The target is a bacterial HPr domain-containing protein.

Target sequence: MRKPSTKYCAKKTKSFKIVNNSGLHARAAAEFVKVAKKFPADIAVKKGALSVNGKSILAVLMLGAENGDTIEIEATGPKAEEALKHLEELIQAGFHE

Starting minibinder sequence: SEEKHKELFRLADELSKVFGEEYFVKVAMRLGRILSLSKNPEMEKKFRKILEAMRKEFVRIHGSEEKFNEYLPKIYRFKELYKEYLQ

Structure prediction before any mutation:
């Protein structure tokens, strides 16, 4: 049986440069997770070879992306594209810092 | 290395379950600052204060100092891996 292909299994992936001076620490990590949790899609955050749960504040905090780092965000499932758009806006706004 | 990074995040998940996520997030925040900003002698002193707080919290939750001592190697390994990761 061939592997089925469905639209609700589609992954949406985009890379973002961290622009705020403090990077993805304490408050920024909390803001990221707050936005990510608004969407039903699974959210993964990647830095180098690491992929962590974007809805886990511990994992996002410990990932420790700094100003100038590039992270990759992968959203899978319902409203994945909308989730990426909101996270992009937050990141490009420097987590409002 | 990739293997050490994966070990770090596995240890974080395990310790988070042992101490409770809310408390362990605070530990990780404080430790991350210390490991990033402090020179070794000052960092070690500050880590010991965090470790003592962790011991008290573990005993409050689980009632056993002996059981806490069994986690000490994992806590020290977590600290060393996190220090390396942040550099």
């Amino acid at each position: 049986m061939r592997k089925p292909s469905t639209k609700y299994c589609a992954k949406k992936t985009k890379s973002f440069k961290i622009v705020n001076n403090s990077g993805l620490h304490a408050r920024a990590a909390a803001e990221f997770v707050k936005v990510a949790k608004k969407f039903p899609a699974d959210i993964a955050v990647k830095k180098g070879a690491l992929s962590v749960n974007g809805k886990s504040i511990l994992a996002v905090l410990m990932l420790g992306a700094e100003n100038g780092d590039t992270i990759e965000i992968e959203a899978t499932g319902p409203k994945a594209e909308e989730a990426l758009k909101h996270l992009e806006e937050l990141i490009q706004a420097g987590f409002h810092e | 290395s990739e293997e050490k990074h994966k070990e770090l995040f596995r240890l974080a998940d395990e310790l988070s379950k042992v101490f409770g996520e809310e408390y362990f997030v605070k530990v990780a925040m404080r430790l991350g600052r210390i490991l990033s900003l402090s020179k070794n002698p000052e960092m070690e002193k500050k880590f010991r204060k965090i470790l003592e707080a962790m011991r008290k919290e573990f005993v409050r939750i689980h009632g056993s100092e002996e059981k806490f001592n069994e986690y000490l190697p994992k806590i020290y390994r977590f600290k060393e891996l996190y220090k390396e990761y942040l550099q």

All structures and changes in binding described here are computed predictions, and none has been checked by experiment.

Trial 1. The binder's Phe9, in helix 1, rests against the target's Leu50, Val52, Ala59 and Met62. Would F9Y hurt how this binder sticks to the target?

Result: Yes, it is predicted to hurt badly, and no reliable complex emerges. Tyrosine adds only a hydroxyl, but burying that polar group among hydrophobic side chains is probably costly. The starting design remains the incumbent, the best so far.

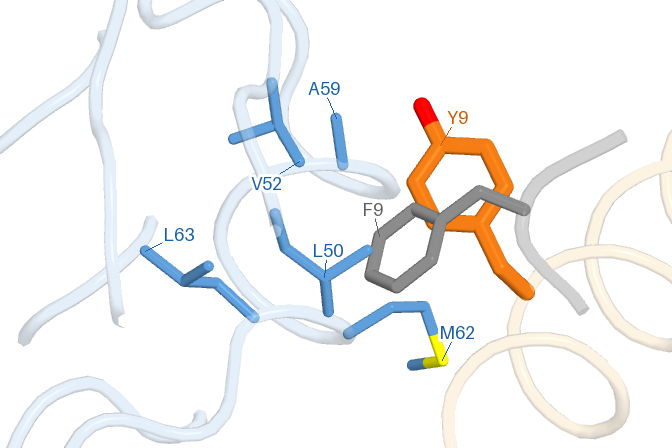
F9Y by the target's Leu50, Val52, Ala59, Met62 and Leu63, with the old side chain gray, the new one orange and target residues blue. The close-ups each come from a single predicted structure, whose polar contacts are dashed; the text counts only contacts that most of the models share.

Trial 2. The binder's Ala28, in helix 2, grazes the target's Leu58, Leu61 and Met62, while Lys83, in helix 4, has no lasting contact. If we introduce A28V + K83H, should we expect improvement?

Result: Yes, improvement is expected, and this becomes the incumbent. Val28 packs against all three residues, and the binder's Val25 gains contact with the target's Ile57. His83 stays off the interface. Valine filling spare room is the likelier explanation, though neither mutation is tested alone.

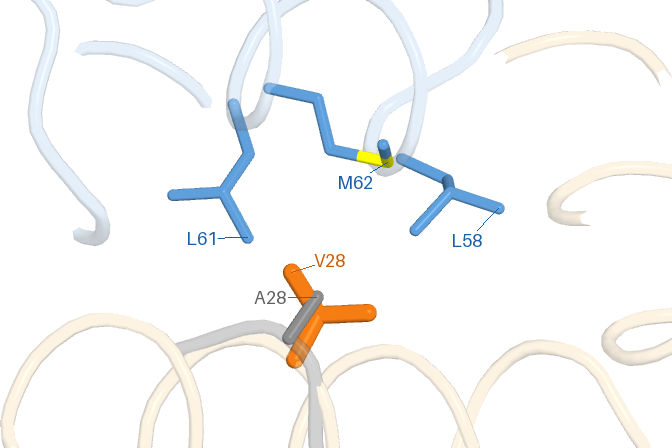
A28V by the target's Leu58, Leu61 and Met62.

Trial 3. The binder's Phe78, in helix 4, leans on the target's Met62. Is the interaction likely to be reinforced by F78I?

Result: No, it is likely to be severely undermined, with no trustworthy binding arrangement. Isoleucine is hydrophobic too, but it is shorter and probably cannot replace a flat ring lying against methionine. The incumbent stays.

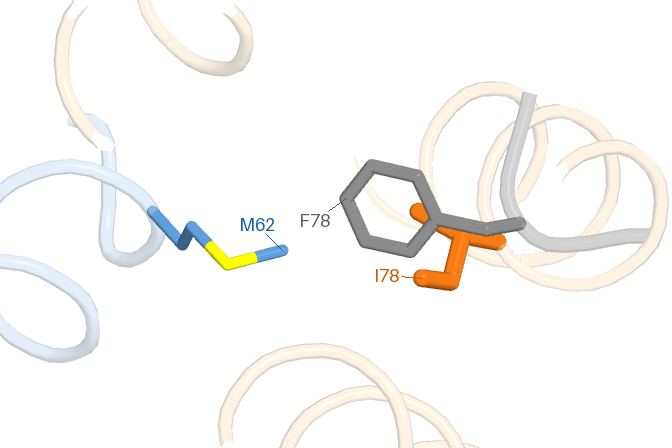
F78I by the target's Met62.

Trial 4. Near Phe78 on helix 4, the binder's Tyr85 touches the target's Leu50 and hydrogen-bonds to the backbone of its Leu63. Does F78L + Y85L render the binder less effective?

Result: Yes, far less effective in the model, so both are dropped. Leu78 makes no stable contact, Leu85 only brushes the target's Met62 and Gly64, and the binder's Ala12 loses the target's Leu58. Leucine lacks both the rings' reach and tyrosine's hydroxyl, and either mutation could be responsible.

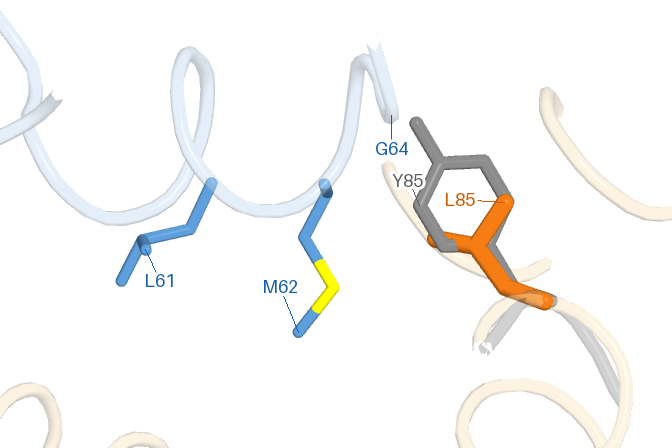
Y85L by the target's Leu61, Met62 and Gly64, with the old binder laid onto the new pose.

Trial 5. The incumbent still has Phe78 against the target's Met62. Is F78L alone bad news for binding?

Result: Yes, predicted binding suffers, and the incumbent stands. Leu78 again fails to hold Met62, suggesting that the ring is needed to reach it. The decline is smaller than in trial 4, so Y85L probably did additional harm there.

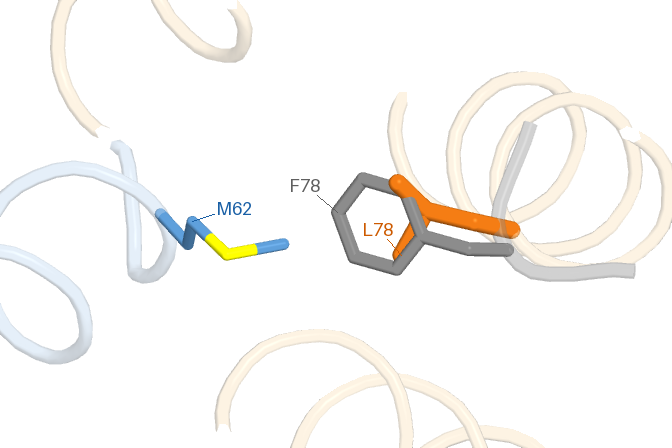
F78L by the target's Met62.

Trial 6. The binder's Tyr82, in helix 4, also lies against the target's Met62. Would Y82F hurt the binder's hold?

Result: Yes, it is predicted to hurt greatly, leaving no dependable complex, and Tyr82 is retained. Only a hydroxyl is removed, and it has no identified hydrogen bond to the target, so the contacts do not explain the loss.

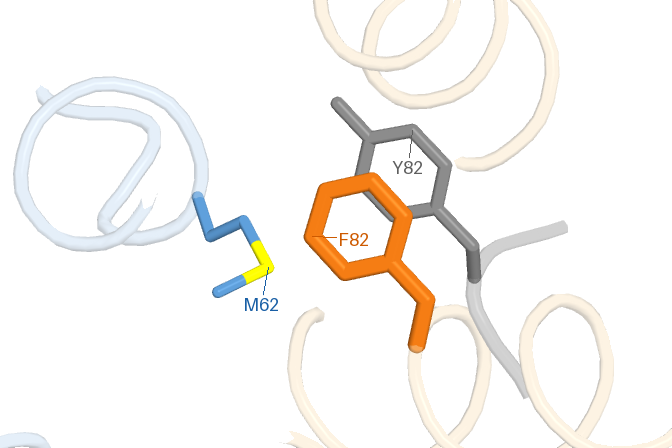
Y82F by the target's Met62.

Trial 7. The binder's Glu2, at the start of helix 1, makes no consistent target contact. If we introduce E2L, should we expect the binder to improve?

Result: Yes, a gain is expected, and Leu2 joins the incumbent. It lightly touches Ala49 in a target loop. A nonpolar side chain may suit alanine's methyl group better than a charged one, though so faint a contact is only a tentative explanation.

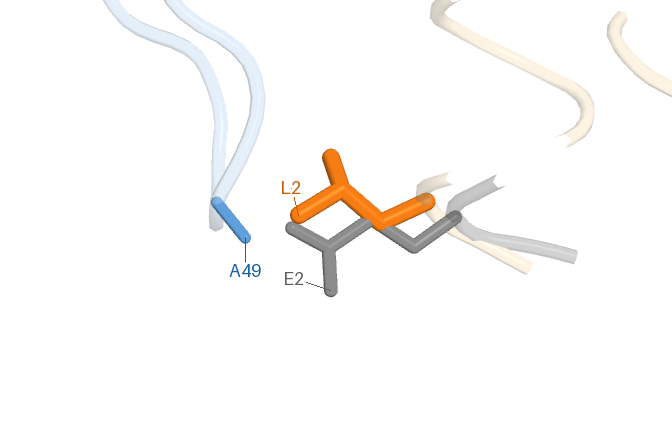
E2L by the target's Ala49.

Trial 8. The binder's Phe9 contacts the target's Leu50, Val52, Ala59 and Met62, and Phe78 shares Met62. Is the interaction likely to be reinforced by F9Y + F78I?

Result: No, it is likely to be much weakened, with no convincing placement of the binder. Each mutation was damaging alone, and neither appears to compensate for the other. The incumbent is unchanged.

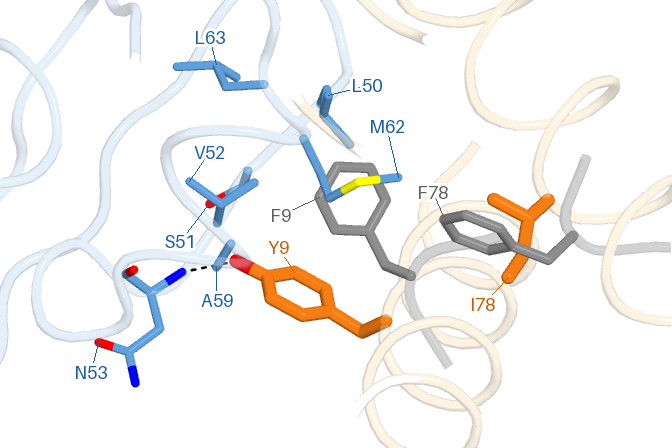
F9Y + F78I by target residues including Leu50, Val52, Ala59 and Met62.

Trial 9. The binder's Phe24, in helix 2, touches the target's Leu58. Tyr85 meets the target's Leu50 and Leu63 and bonds to the latter's backbone. Does F24Y + Y85D make the binder less effective?

Result: Yes, it is predicted to be much less effective, and the pair is discarded. No reliable complex is found. A short, charged aspartate seems ill suited to two leucines, but the added hydroxyl at position 24 may also contribute.

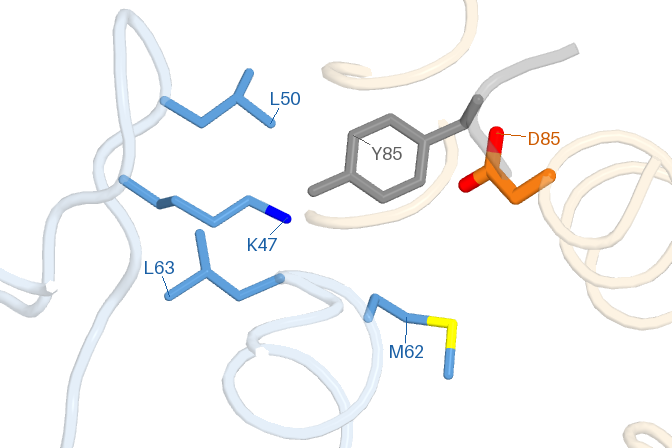
Y85D by the target's Lys47, Leu50, Met62 and Leu63.

Trial 10. The binder's Ala12, in helix 1, sits against the target's Leu58 and Met62, the residue Phe78 also touches. Is A12M + F78I bad news for binding?

Result: Yes, computed binding falls sharply, and the binder's position becomes uncertain. Methionine might crowd a space that fits alanine, but F78I alone did comparable damage, so little is learned about position 12. Neither mutation is kept.

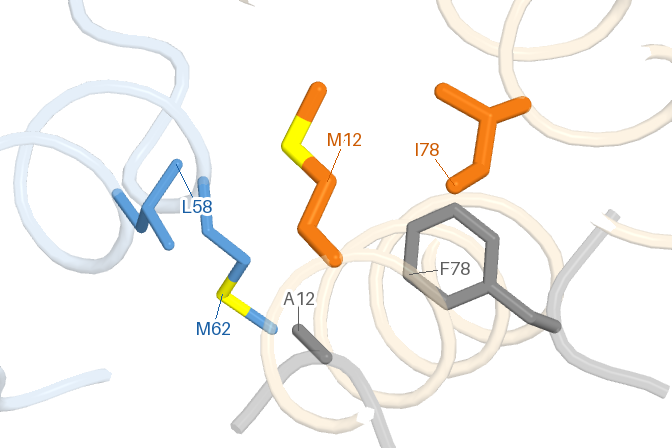
A12M + F78I by the target's Leu58 and Met62.

Trial 11. The binder's His5, in helix 1, just reaches the target's Leu50, where Tyr85 rests while bonding to the target's Leu63 backbone. Would H5N + Y85Q hurt attachment?

Result: Yes, heavy damage is predicted, with no credible complex, and the incumbent holds. Both amides can form hydrogen bonds, but they probably cover leucine less well than rings do. Their separate effects are unknown.

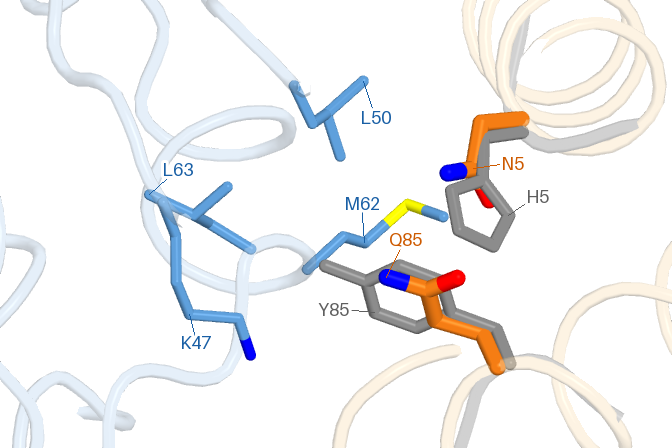
H5N + Y85Q by the target's Lys47, Leu50, Met62 and Leu63, with the variant laid onto the earlier pose.

Trial 12. The binder's Phe78 has the target's Met62 as its partner. If we introduce F78R, should we expect improvement?

Result: No, expect a steep decline, with no well-defined complex. Arginine is long but brings a charge to a nonpolar contact. Taken with isoleucine and leucine, it suggests that this position needs both an aromatic shape and hydrophobicity. Phe78 stays.

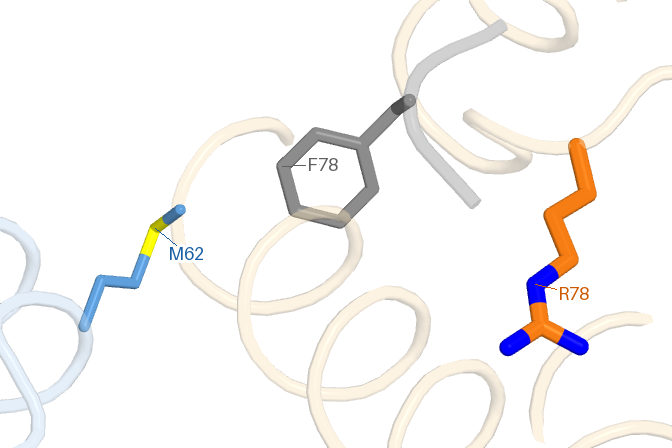
F78R by the target's Met62, with the variant laid onto the earlier pose.

Trial 13. The binder's Phe9 occupies the target's patch around Val52 and Ala59, and Glu21, in helix 2, rests on the target's Ile57. Is the interaction likely to be reinforced by F9M + E21I?

Result: No, it is likely to be seriously undermined, and no reliable arrangement emerges. Flexible methionine may fill the patch less well than a ring, while isoleucine removes a side chain capable of hydrogen bonding. The effects cannot be separated, and both are dropped.

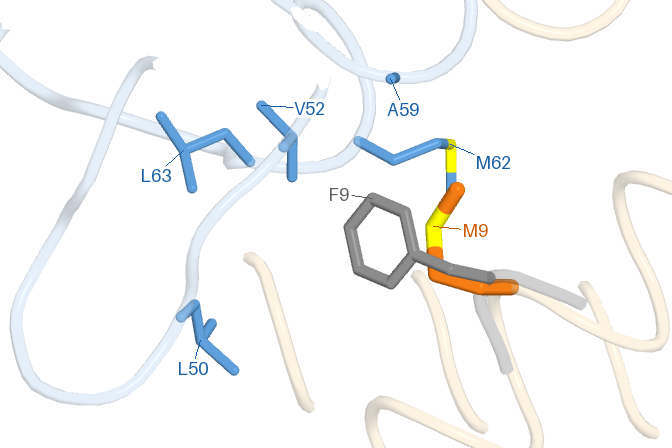
F9M by the target's Leu50, Val52, Ala59, Met62 and Leu63.

Trial 14. The binder's Phe24 presses against the target's Leu58. Does F24A render the binder less effective?

Result: No, it is predicted to be more effective, and it becomes the incumbent. Ala24 only skims Leu58, and the binder's Val28 loses the target's Leu61, but Glu21 gains a hydrogen bond to the target's Ile57 backbone. The rigid ring may have kept helix 2 from settling into place.

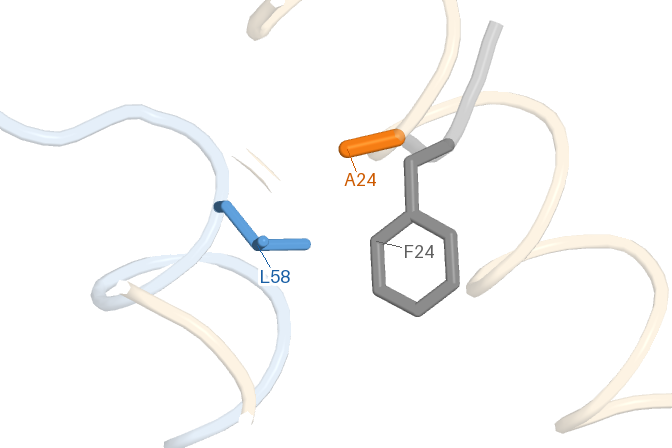
F24A by the target's Leu58.

Trial 15. The binder's Glu21 now both touches and hydrogen-bonds to the target's Ile57, while Phe9 keeps its four hydrophobic partners. Is F9K + E21L bad news for binding?

Result: Yes, predicted binding suffers greatly, and the binder finds no dependable seat. Lysine would put a charge in a greasy patch, and leucine cannot make glutamate's hydrogen bond. Either could account for the loss, and the incumbent remains.

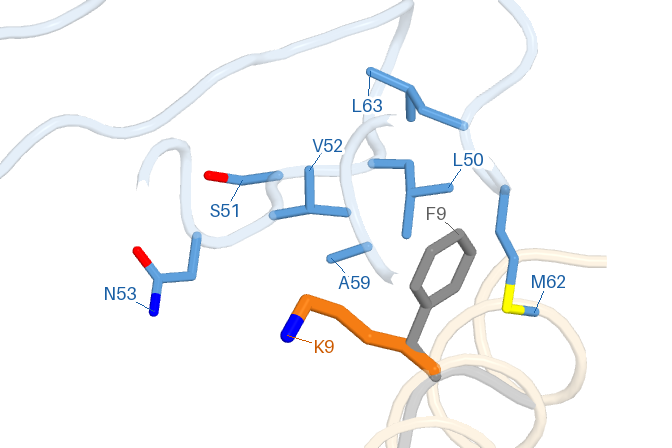
F9K by target residues including Leu50, Val52, Ala59 and Met62, with the variant laid onto the earlier pose.

Trial 16. The binder's Val28 nestles against the target's Leu58 and Met62. Would V28T hurt how the binder sticks?

Result: No, it likely has no real effect, so Val28 is kept. Thr28 holds both contacts, probably because it shares valine's branched shape. Gains elsewhere, including a salt bridge from Glu21 to the target's Lys37, come with losses, such as Tyr85's packing against the target's Leu63.

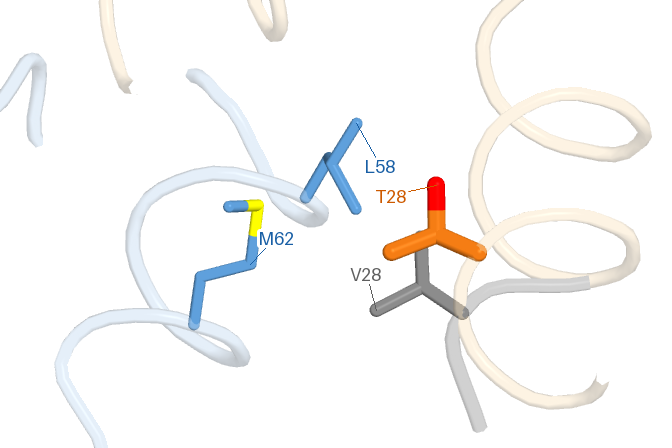
V28T by the target's Leu58 and Met62.

Trial 17. The binder's Ser16, in helix 1, is in faint contact with the target's Leu58. If we introduce S16P, should we expect improvement?

Result: No, expect a decline, leaving the incumbent in place. Pro16 packs more fully against Leu58, but Glu21 loses its hydrogen bond to the target's Ile57. Proline lacks the backbone NH that helices rely on, so distortion may outweigh the added contact.

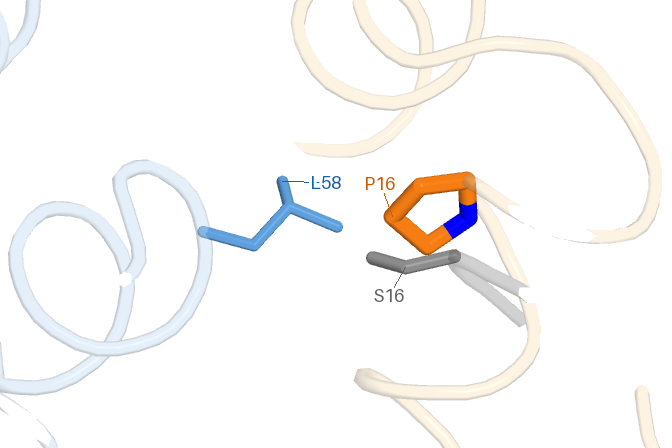
S16P by the target's Leu58.

Trial 18. The binder's Val28 touches the target's Leu58 and Met62, and Tyr85 spans the target's Leu50 and Leu63, bonding to the Leu63 backbone. Is the interaction likely to be reinforced by V28T + Y85H?

Result: No, it is likely to be undermined, and the pair is set aside. Thr28 keeps its contacts, but His85 leaves both leucines and bonds to the target's Met62 backbone instead. The binder's Leu2 loses the target's Ala49, while Val25 gains the target's Ile57. Since V28T alone was neutral, the smaller, more polar histidine is the probable cause.

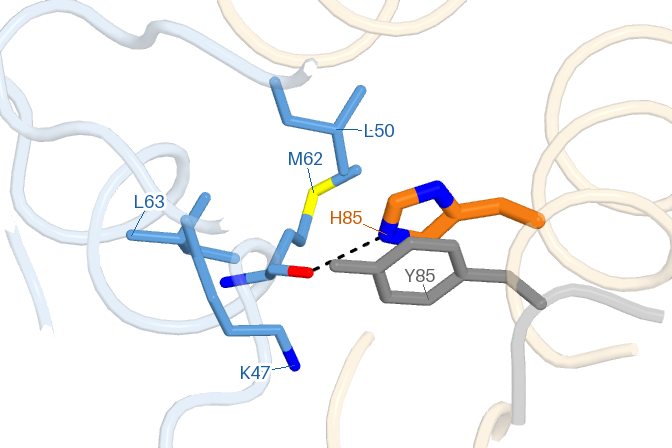
Y85H by the target's Lys47, Leu50, Met62 and Leu63.

Trial 19. The binder's Ala24 lightly touches the target's Leu58, and the binder's own Phe58, in helix 3, has no regular target contact. Does A24M + F58Y render the binder less effective?

Result: No, it is predicted to be more effective, and it becomes the incumbent. Met24 packs against the target's Leu58, while the binder's Tyr58 stays off the interface. Glu21 adds hydrogen bonds to the target's Ser56 and Leu58 backbone and also packs against Leu58, though Met29 loses the target's Leu61. Flexible methionine may restore contact without a ring's crowding, but a contribution from F58Y cannot be excluded.

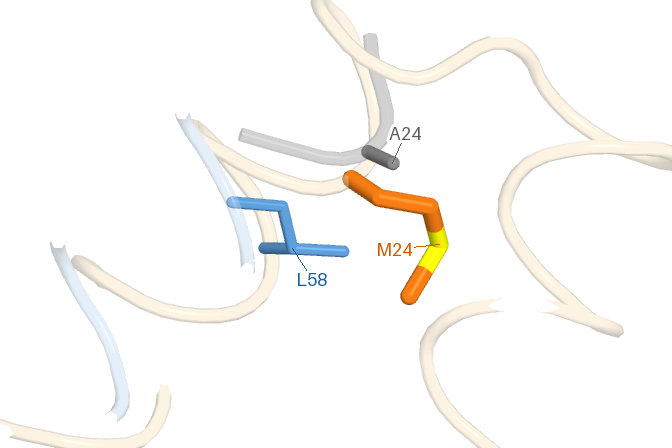
A24M by the target's Leu58.

This is the best design overall, with a confidently modelled interface and far better predicted binding than the start. Relative to that start, it carries E2L + F24M + A28V + F58Y + K83H.

Final sequence: SLEKHKELFRLADELSKVFGEEYMVKVVMRLGRILSLSKNPEMEKKFRKILEAMRKEYVRIHGSEEKFNEYLPKIYRFKELYHEYLQ

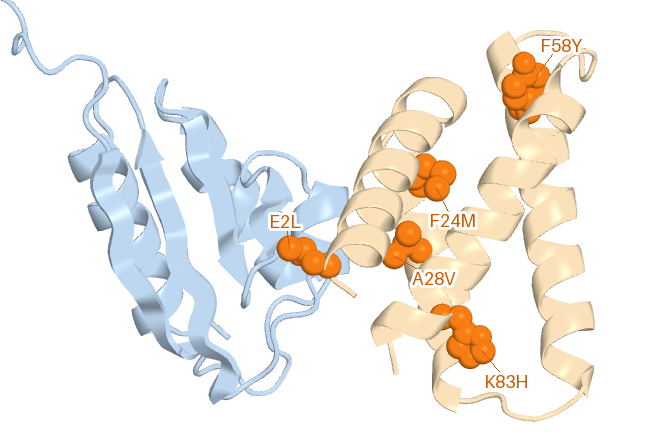
The final complex, with the target pale blue, the binder pale orange and side chains that differ from the start as orange spheres.

The predictions favor a binder that covers the target's hydrophobic surface: Leu58, Ala59, Met62 and Leu63 on a helix, together with Leu50 and Val52 in the neighboring strand region. The binder's Phe9 bridges the two, while Leu8, Ala12, Val28, Phe78 and Tyr82 also gather around Met62. Phenylalanine is preferred at binder positions 9 and 78 and tyrosine at 82. Tyrosine also appears best at 85, where it combines packing with a backbone hydrogen bond, although it was only replaced alongside other mutations.

Around the target's Leu58, the predictions favor a small branched side chain at binder position 28, and methionine or alanine over phenylalanine at 24. Glutamate at 21 supplies modelled hydrogen bonds to the target's Ser56 and nearby backbone, and leucine at 2 suits the edge by the target's Ala49. They argue against added polarity or charge at 9 and 78, nonaromatic replacements at 78 and 85, removing the hydroxyl at 82, and proline at 16.